Mutating an antibody Fv against a Gp84-like domain

A phenylalanine in a loop just beyond a helix was the most distinctive residue of this site, which otherwise ran across that helix and the neighboring β-strands. The target was a Gp84-like domain-containing protein from Caudoviricetes, possibly just one domain of it, and the binder was an antibody Fv. All structures, and the effect of every mutation, were computed rather than measured.

Target sequence: MFTMTVTQIGTGKTGVVSASARQVVLDHLEASTKRNGFEVTWREPGVEGDVLRDGQIVATWEVTLS

Starting Fv: VH: QVQLQESGPGLVKPSETLSLTCTVSGGSVSSSDYAWGWIRQPPGKGLEWIGSIIHIEIIDYNPSLKSRVTISVDTSKNQFSLKMNSMTAADTAVYYCARAAFLDEESWLPSSNDYFDYWGQGTLVTVSS VL: QSALTQPPSVSGAPGQRVAISCTGSSANGGGINDVHWYQQLPRTAPKLLIYGNDKRPSGVPDRFSGSQSGTSASLVITGLQPEDEADYFCQSTYRGSPLRVFGTGTKVTVL

The two are predicted to dock like this:
Amino acid sequence: MFTMTVTQIGTGKTGVVSASARQVVLDHLEASTKRNGFEVTWREPGVEGDVLRDGQIVATWEVTLS
Amino acid sequence: QVQLQESGPGLVKPSETLSLTCTVSGGSVSSSDYAWGWIRQPPGKGLEWIGSIIHIEIIDYNPSLKSRVTISVDTSKNQFSLKMNSMTAADTAVYYCARAAFLDEESWLPSSNDYFDYWGQGTLVTVSS
Amino acid sequence: QSALTQPPSVSGAPGQRVAISCTGSSANGGGINDVHWYQQLPRTAPKLLIYGNDKRPSGVPDRFSGSQSGTSASLVITGLQPEDEADYFCQSTYRGSPLRVFGTGTKVTVL
Repeated sequence: MFTMTVTQIGTGKTGVVSASARQVVLDHLEASTKRNGFEVTWREPGVEGDVLRDGQIVATWEVTLS
Repeated sequence: QVQLQESGPGLVKPSETLSLTCTVSGGSVSSSDYAWGWIRQPPGKGLEWIGSIIHIEIIDYNPSLKSRVTISVDTSKNQFSLKMNSMTAADTAVYYCARAAFLDEESWLPSSNDYFDYWGQGTLVTVSS
Repeated sequence: QSALTQPPSVSGAPGQRVAISCTGSSANGGGINDVHWYQQLPRTAPKLLIYGNDKRPSGVPDRFSGSQSGTSASLVITGLQPEDEADYFCQSTYRGSPLRVFGTGTKVTVL
């Protein structure tokens, strides 16, 4: 199982989802953020990165294997 | 307006498998805008989340039940289903299906902070010989 | 993961104010995401009452209000009415977990 965790800067609030394939959780993050005008960037492809609004980092994301 | 209806047997023998189906009308089970969940309530007790599914492929289960639970979607019938293996008397409960929605201001997050805005009426499942 | 803790019961006379707490367990780190509340009338399904800590769905009276402070949340009913006699459950997730967790439930009695 691949688990996506998104953590908000400042508040520490999280969203967490799991799927059997890495691309499924990555596609879900992309769709959710794009729907609301956020941008997704990566520090390591498919593994971790940031969520941005107006050029400012507002959250971090990470995919882990469990 | 979205409506959910549980269907399945009201009586299950110990060690056997529960199969329940939720029929959705007024919405689509394949929409990525909503999650679809199963929740149960033993008589006179509190609510327990069993699991939820988004868009067929994102499935999260309660870890205490995960080894014996399967949630699936049939898009052609607009239904989602629960199978729970190895039923015992402790599993006697009212079983609800429900739709979950996401917060607008935080909808860019993955769905784990969702809320159940529409519920089925519930179906009592009794585990007895 | 532990259920969210609520008082087993609260009571008030018609017109009074009651408050129901919902607290995350320190065993799970205590931090919770936004809190949702459900009303369950006898022998009926739960009904969404408050979502996102403080938002009311259409049709829910403004005498119901909610708030949250990181590890704990509160539901307040002002102007208590006889029809408010029900069970109330909070629901959230602990941070870092996909597990939807309900509170232990509170019975509200109108005297």

Numbering is sequential along each chain, not an antibody scheme. Binder residues are labeled heavy or light, and all others belong to the target.

In the starting model, heavy W108 in CDR-H3 lay against F38 and its neighbors V6, T33, V51 and A59. Heavy I58 in CDR-H2 covered V17, V24 and H28. Several loops hydrogen-bonded to the target backbone between T11 and S18, while heavy D33 and light D34 formed salt bridges with R35 and K13, respectively. A script chose the mutations. Each mutant was built on and compared with the best design so far, called the reference.

1. Heavy S107G + light R95E came out behind in the prediction. In the reference, heavy S107 in CDR-H3 hydrogen-bonded to N36, and light R95 in CDR-L3 bonded to the T11 backbone while resting against G12 and K13. Glycine has no hydroxyl, and glutamate cannot replace arginine as a hydrogen-bond donor. The mutant could not be placed reliably on the target, so its contacts were unknown and neither mutation could be singled out.

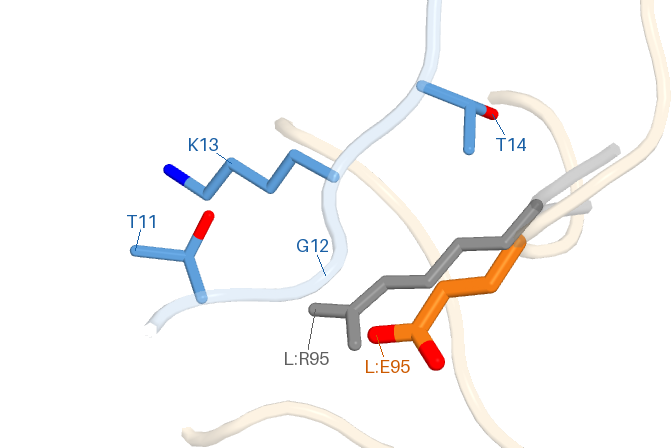
Light R95E near target T11, G12, K13 and T14, with the mutant overlaid on the reference pose, the old side chain in gray, the new one in orange and target residues in blue. Here and below, any dashes link polar atoms that lie close in one sampled model; the text follows the consensus of the predictions, so the two can differ.

2. Heavy D60H was favored by the calculation and became the reference. The aspartate in CDR-H2 had hydrogen-bonded to the S18 backbone. Histidine kept that bond and also packed against V17, although heavy S112 lost its packing on V16. An imidazole ring offers both polar nitrogens and a flat face, which probably suited a spot where exposed backbone lay beside a valine.

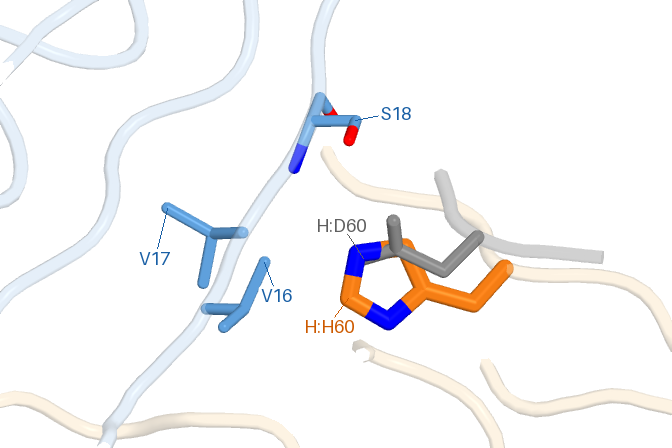
Heavy D60H beside target V16, V17 and S18.

3. Heavy H55R was predicted to be neutral, and the reference was unchanged. Both the histidine and the arginine at this CDR-H2 position leaned on H28. The arginine also brought its positive charge near R35, while heavy S107 gained a hydrogen bond to N36 involving the backbone. Repulsion and the added bond may have offset each other, or both may have mattered little.

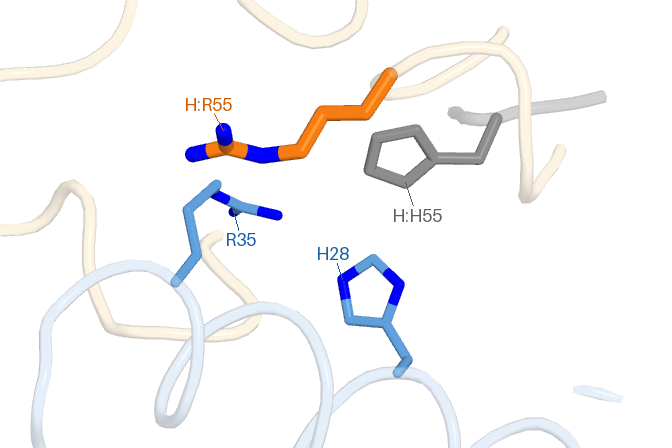
Heavy H55R with target H28 and R35.

4. Heavy E57I + light N33Y was predicted to be strongly deleterious and was dropped. Heavy E57 in CDR-H2 had only grazed V24. Light N33 in CDR-L1 had been much more involved, packing on K13 and T14 and hydrogen-bonding to T14, including its backbone. A tyrosine would struggle to reproduce the short reach of that amide, which made it the likelier culprit. With no dependable pose and both mutations made together, that remained a guess.

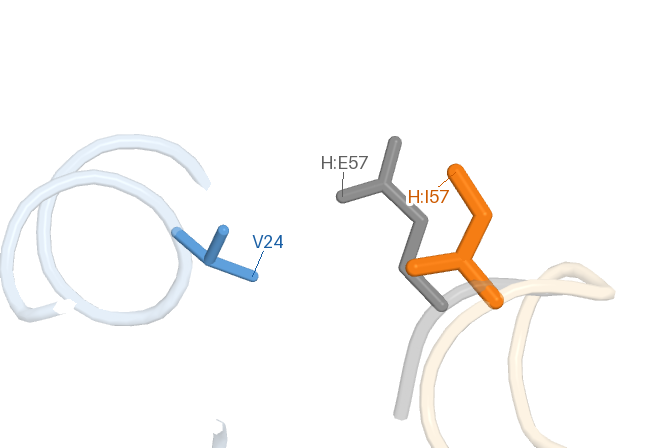
Heavy E57I near target V24, with the mutant overlaid on the reference pose.

5. The calculation strongly disfavored heavy S112F + light N33Q, so the reference stayed. Heavy S112 in CDR-H3 had sat at the edge of contact with G15 and V16, and light N33 had held T14 by hydrogen bonds. Phenylalanine added bulk close to the strand, while glutamine kept the amide but moved it out by one methylene. Either could have spoiled a close fit, and the model gave no trustworthy pose to help decide.

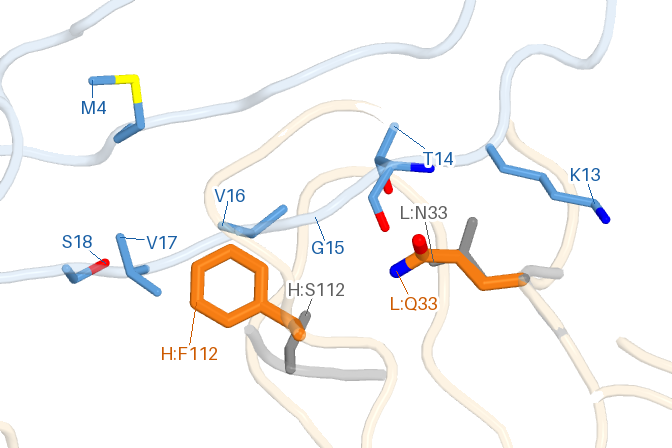
Heavy S112F + light N33Q along target K13 to S18, with the mutant overlaid on the reference pose.

6. Light S97W came out far behind in the prediction and was discarded. The serine in CDR-L3 had merely brushed V16, and the tryptophan mutant found no well-defined placement. So slight a contact could not account for the loss. However, the serine lay between light G96, which bonded to T14, and light P98, which packed on V16, so a large indole may have disturbed that whole turn.

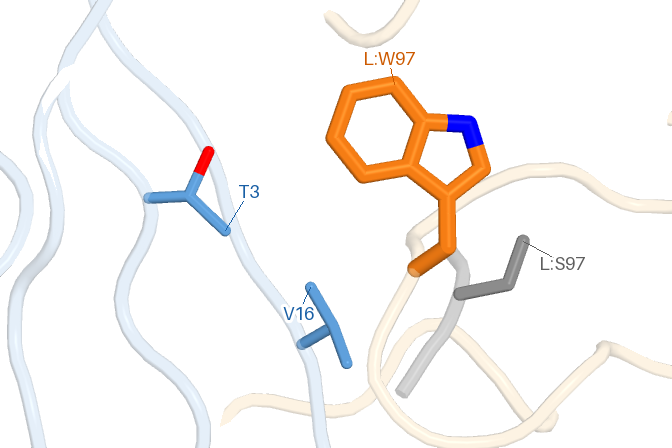
Light S97W with target T3 and V16.

7. Heavy H55D was predicted to be beneficial and was carried forward as the reference. The histidine had packed on H28, whereas the shorter aspartate hardly reached it. Elsewhere, heavy N113 in CDR-H3 gained a hydrogen bond to the T14 backbone. A negative charge might suit the neighborhood of R35, but no salt bridge from the new aspartate appeared, and arginine here had done no net harm. The local contacts did not explain the gain, which may have come from a small shift of the loops.

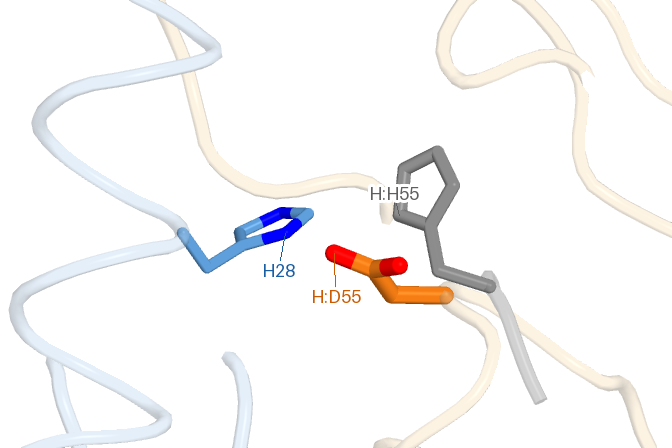
Heavy H55D next to target H28.

8. Heavy S112L was predicted to destabilize the complex severely and was not kept. In the current reference, the serine hydrogen-bonded to the V16 backbone and packed against that residue. Leucine is larger and has no side-chain donor or acceptor, and its mutant yielded no reliable pose. Because this mutation stood alone, it pointed directly to a need for a small, polar residue beside the strand.

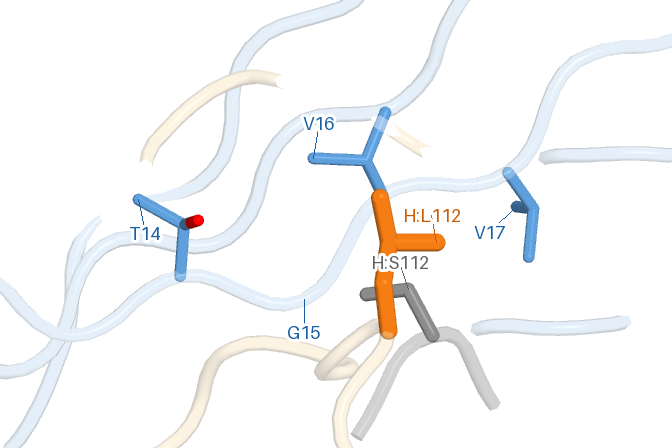
Heavy S112L near target T14 to V17, with the mutant overlaid on the reference pose.

9. Heavy N113R + light R95Y was disfavored by the calculation, leaving the reference in place. Heavy R113 gave up the asparagine's bond to the T14 backbone and put a positive charge near K13. Light Y95 packed on G12 and K13 but lacked the arginine's bond to the T11 backbone, and light N33 lost a bond to T14. New contacts from heavy S107 to S32 and heavy L109 to G15 apparently did not compensate. Each mutation removed a polar contact, so the cost could not be assigned to either.

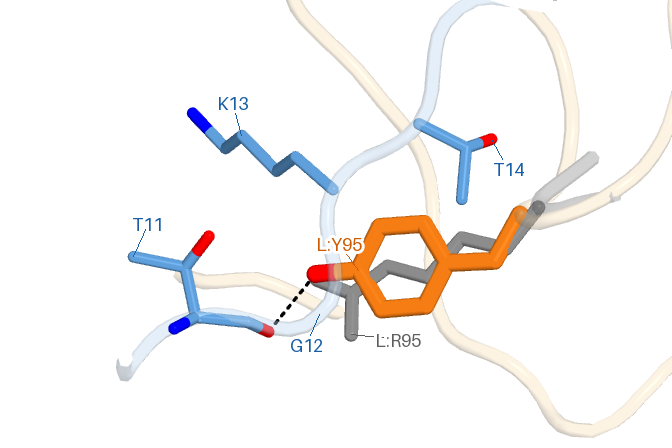
Light R95Y with target T11, G12, K13 and T14.

10. Heavy S107N + heavy S112M was predicted to be very harmful and was set aside. Heavy S107 had rested on N36, and heavy S112 had bonded to the V16 backbone. The mutant had no dependable pose. Methionine is flexible but still long and nonpolar, so the result resembled that for leucine, although the asparagine could also have contributed.

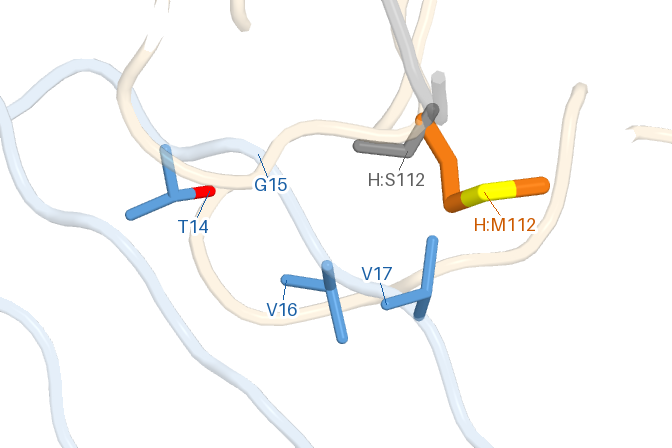
Heavy S112M near target T14 to V17, with the mutant overlaid on the reference pose.

11. With heavy S112H, the design fell behind in the prediction, and the serine was retained. Histidine only skimmed G15, losing both the hydrogen bond and the packing at V16. Neighboring heavy N113 also lost its bond to the T14 backbone. The penalty was milder than for leucine, but polarity alone seemed insufficient when the side chain was too large to sit where serine had.

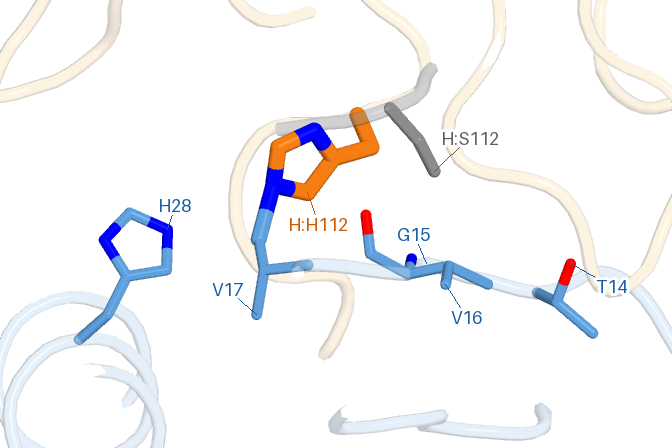
Heavy S112H with target T14 to V17 and H28.

12. Heavy I54F was predicted to be deleterious and was not adopted. The isoleucine in CDR-H2 had made only marginal contact with V17 and H28, whereas phenylalanine packed against H28. The contacts therefore did not explain the loss. The ring may have fitted poorly within the antibody's own loops, and added contact evidently did not guarantee a better prediction.

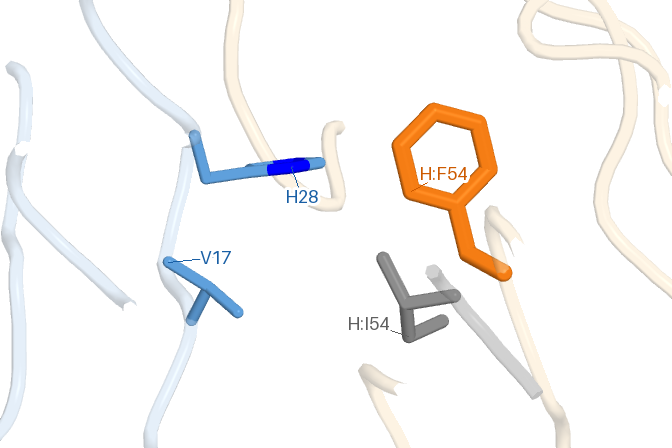
Heavy I54F with target V17 and H28.

13. Heavy S112Y came out far behind in the prediction, so the reference stood. Tyrosine reached over to pack on V17 and H28 but gave up the serine's bond to the V16 backbone. Heavy W108 lost contact with V6, and heavy N113 lost its bond to the T14 backbone. The ring seemed to gain its packing by displacing CDR-H3, in keeping with the other large residues tried here.

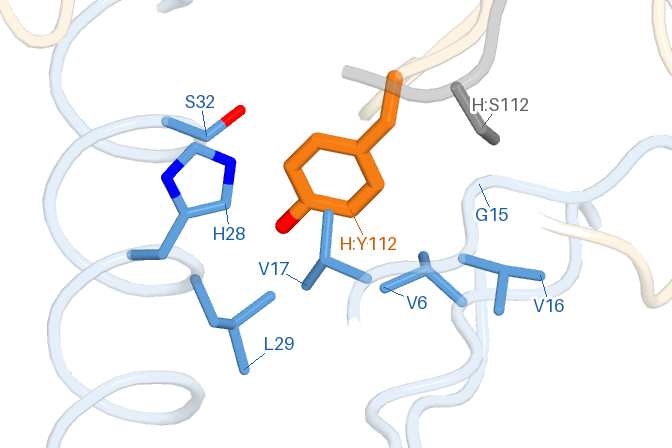
Heavy S112Y among target V6, G15, V16, V17, H28, L29 and S32.

14. Heavy S32L + light S97I was strongly disfavored by the calculation and was dropped. At heavy position 32 in CDR-H1, serine and leucine alike only grazed R35. Light I97 made no consistent target contact, where the serine had brushed V16. The larger changes lay elsewhere: heavy S112 lost its bond to the V16 backbone, and heavy N113 and light N33 each lost a bond to T14. A shift along the strand seemed plausible, and it echoed the light S97W result, but neither mutation was isolated.

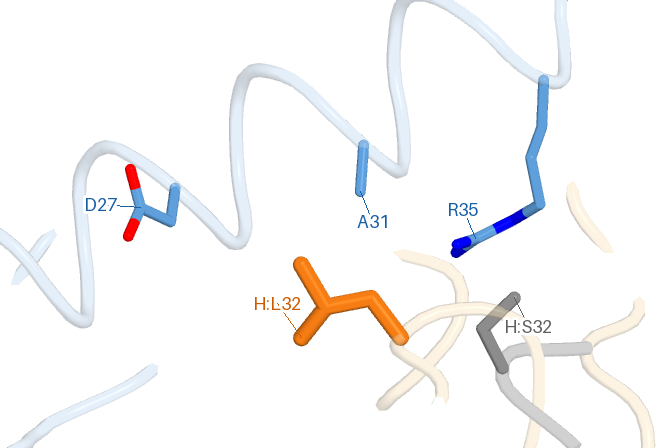
Heavy S32L near target D27, A31 and R35.

15. Heavy D33K + light G96L was predicted to destabilize the complex greatly and went no further. Heavy D33 in CDR-H1 was only just in contact with R35 in this reference, and lysine would have set like charges near each other. Light G96 had made a backbone hydrogen bond with T14, a close approach that a leucine side chain might obstruct. Both explanations were tentative, since the mutant could not be positioned with confidence.

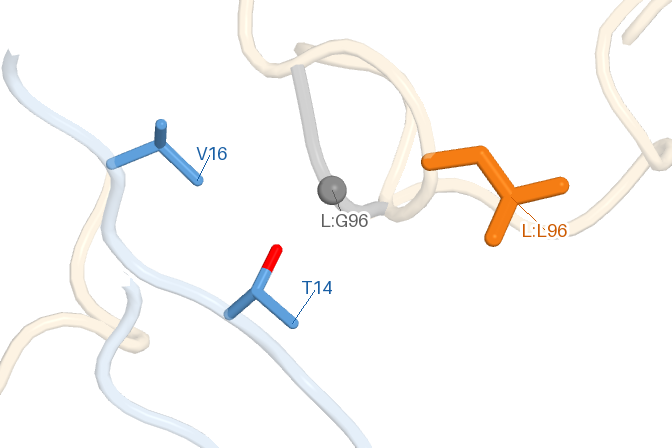
Light G96L near target T14 and V16, with the mutant overlaid on the reference pose.

16. Heavy H60N was predicted to be very harmful, and the histidine stayed. Asparagine made only glancing contact with V16, V17 and S18, losing the packing on V17 and the bond to the S18 backbone. Heavy I59 gained a main-chain hydrogen bond with S18 and light N33 gained packing on K13, but these apparently did not make up the difference. Like the original aspartate, asparagine lacked the ring that seemed useful here.

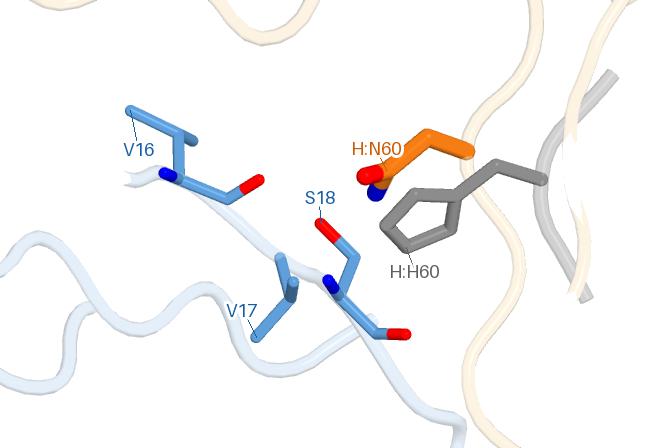
Heavy H60N beside target V16, V17 and S18.

17. Heavy S107G + heavy L109F came out ahead in the prediction and became the reference. Heavy L109 in CDR-H3 had packed on V6, whereas the phenylalanine lay against T33, F38 and V51, taking over from heavy W108 at F38 and V51. Heavy G107 gave up the serine's contact with N36 and just reached F38, and light N33 gained packing on K13. The phenyl ring plausibly suited this largely nonpolar patch, and glycine may have let the loop rearrange. Neither was tested alone, so the credit belonged to the pair.

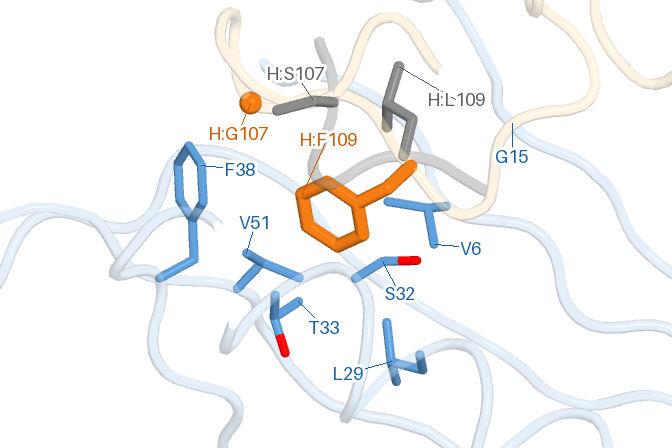
Heavy L109F + heavy S107G among target V6, G15, L29, S32, T33, F38 and V51.

18. The calculation disfavored heavy D33I, and the reference was kept. In this reference the aspartate formed a salt bridge with R35. Isoleucine still packed against the arginine but could not pair with its charge, which was the likely reason for the loss.

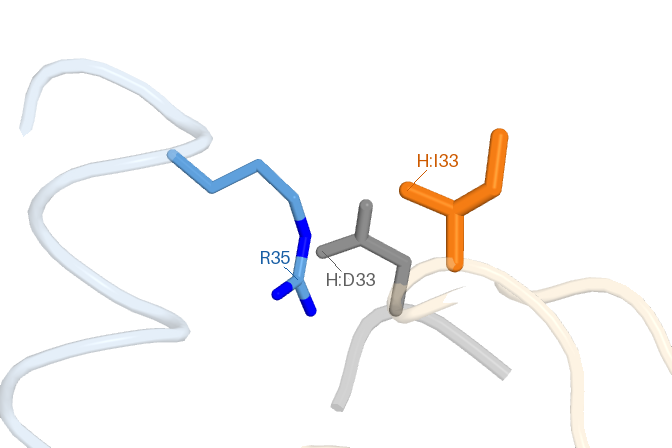
Heavy D33I with target R35.

The best design overall was mutant 17, which carried heavy H55D + heavy D60H + heavy S107G + heavy L109F. It came out far ahead of the starting Fv in the prediction, although its modeled interface was only moderately confident and real binding remained unknown.

Final Fv: VH: QVQLQESGPGLVKPSETLSLTCTVSGGSVSSSDYAWGWIRQPPGKGLEWIGSIIDIEIIHYNPSLKSRVTISVDTSKNQFSLKMNSMTAADTAVYYCARAAFLDEEGWFPSSNDYFDYWGQGTLVTVSS VL: QSALTQPPSVSGAPGQRVAISCTGSSANGGGINDVHWYQQLPRTAPKLLIYGNDKRPSGVPDRFSGSQSGTSASLVITGLQPEDEADYFCQSTYRGSPLRVFGTGTKVTVL

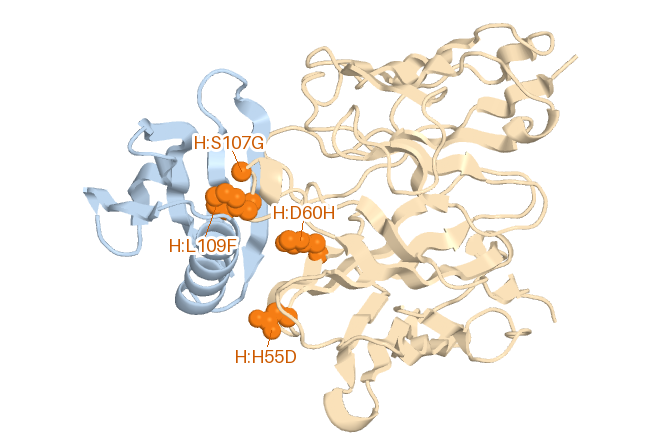
The whole final complex, with the target in pale blue, the binder in pale orange and the side chains that differ from the start as orange spheres.

Overall, the predictions favored a binder that followed the target backbone from T11 to S18 with well-placed hydrogen bonds. The clearest requirements were a small serine at heavy 112 for V16, and a histidine at heavy 60 that both bonded to S18 and covered V17. Light N33, light R95, light G96 and heavy N113 also bonded to this stretch in one or more references, though they were only mutated in pairs.

Away from that backbone, the favored design placed heavy F109, accompanied by heavy G107, on T33, F38 and V51. It kept heavy I58 and heavy P110 against V17 and H28, and met R35 and K13 with heavy D33 and light D34. Of these, only the aspartate at heavy 33 was probed by a single mutation. Aspartate was also preferred at heavy 55, for uncertain reasons. The predictions argued against larger residues at heavy 112 and light 97, phenylalanine at heavy 54, and trading a backbone hydrogen bond or the R35 salt bridge for nonpolar contact.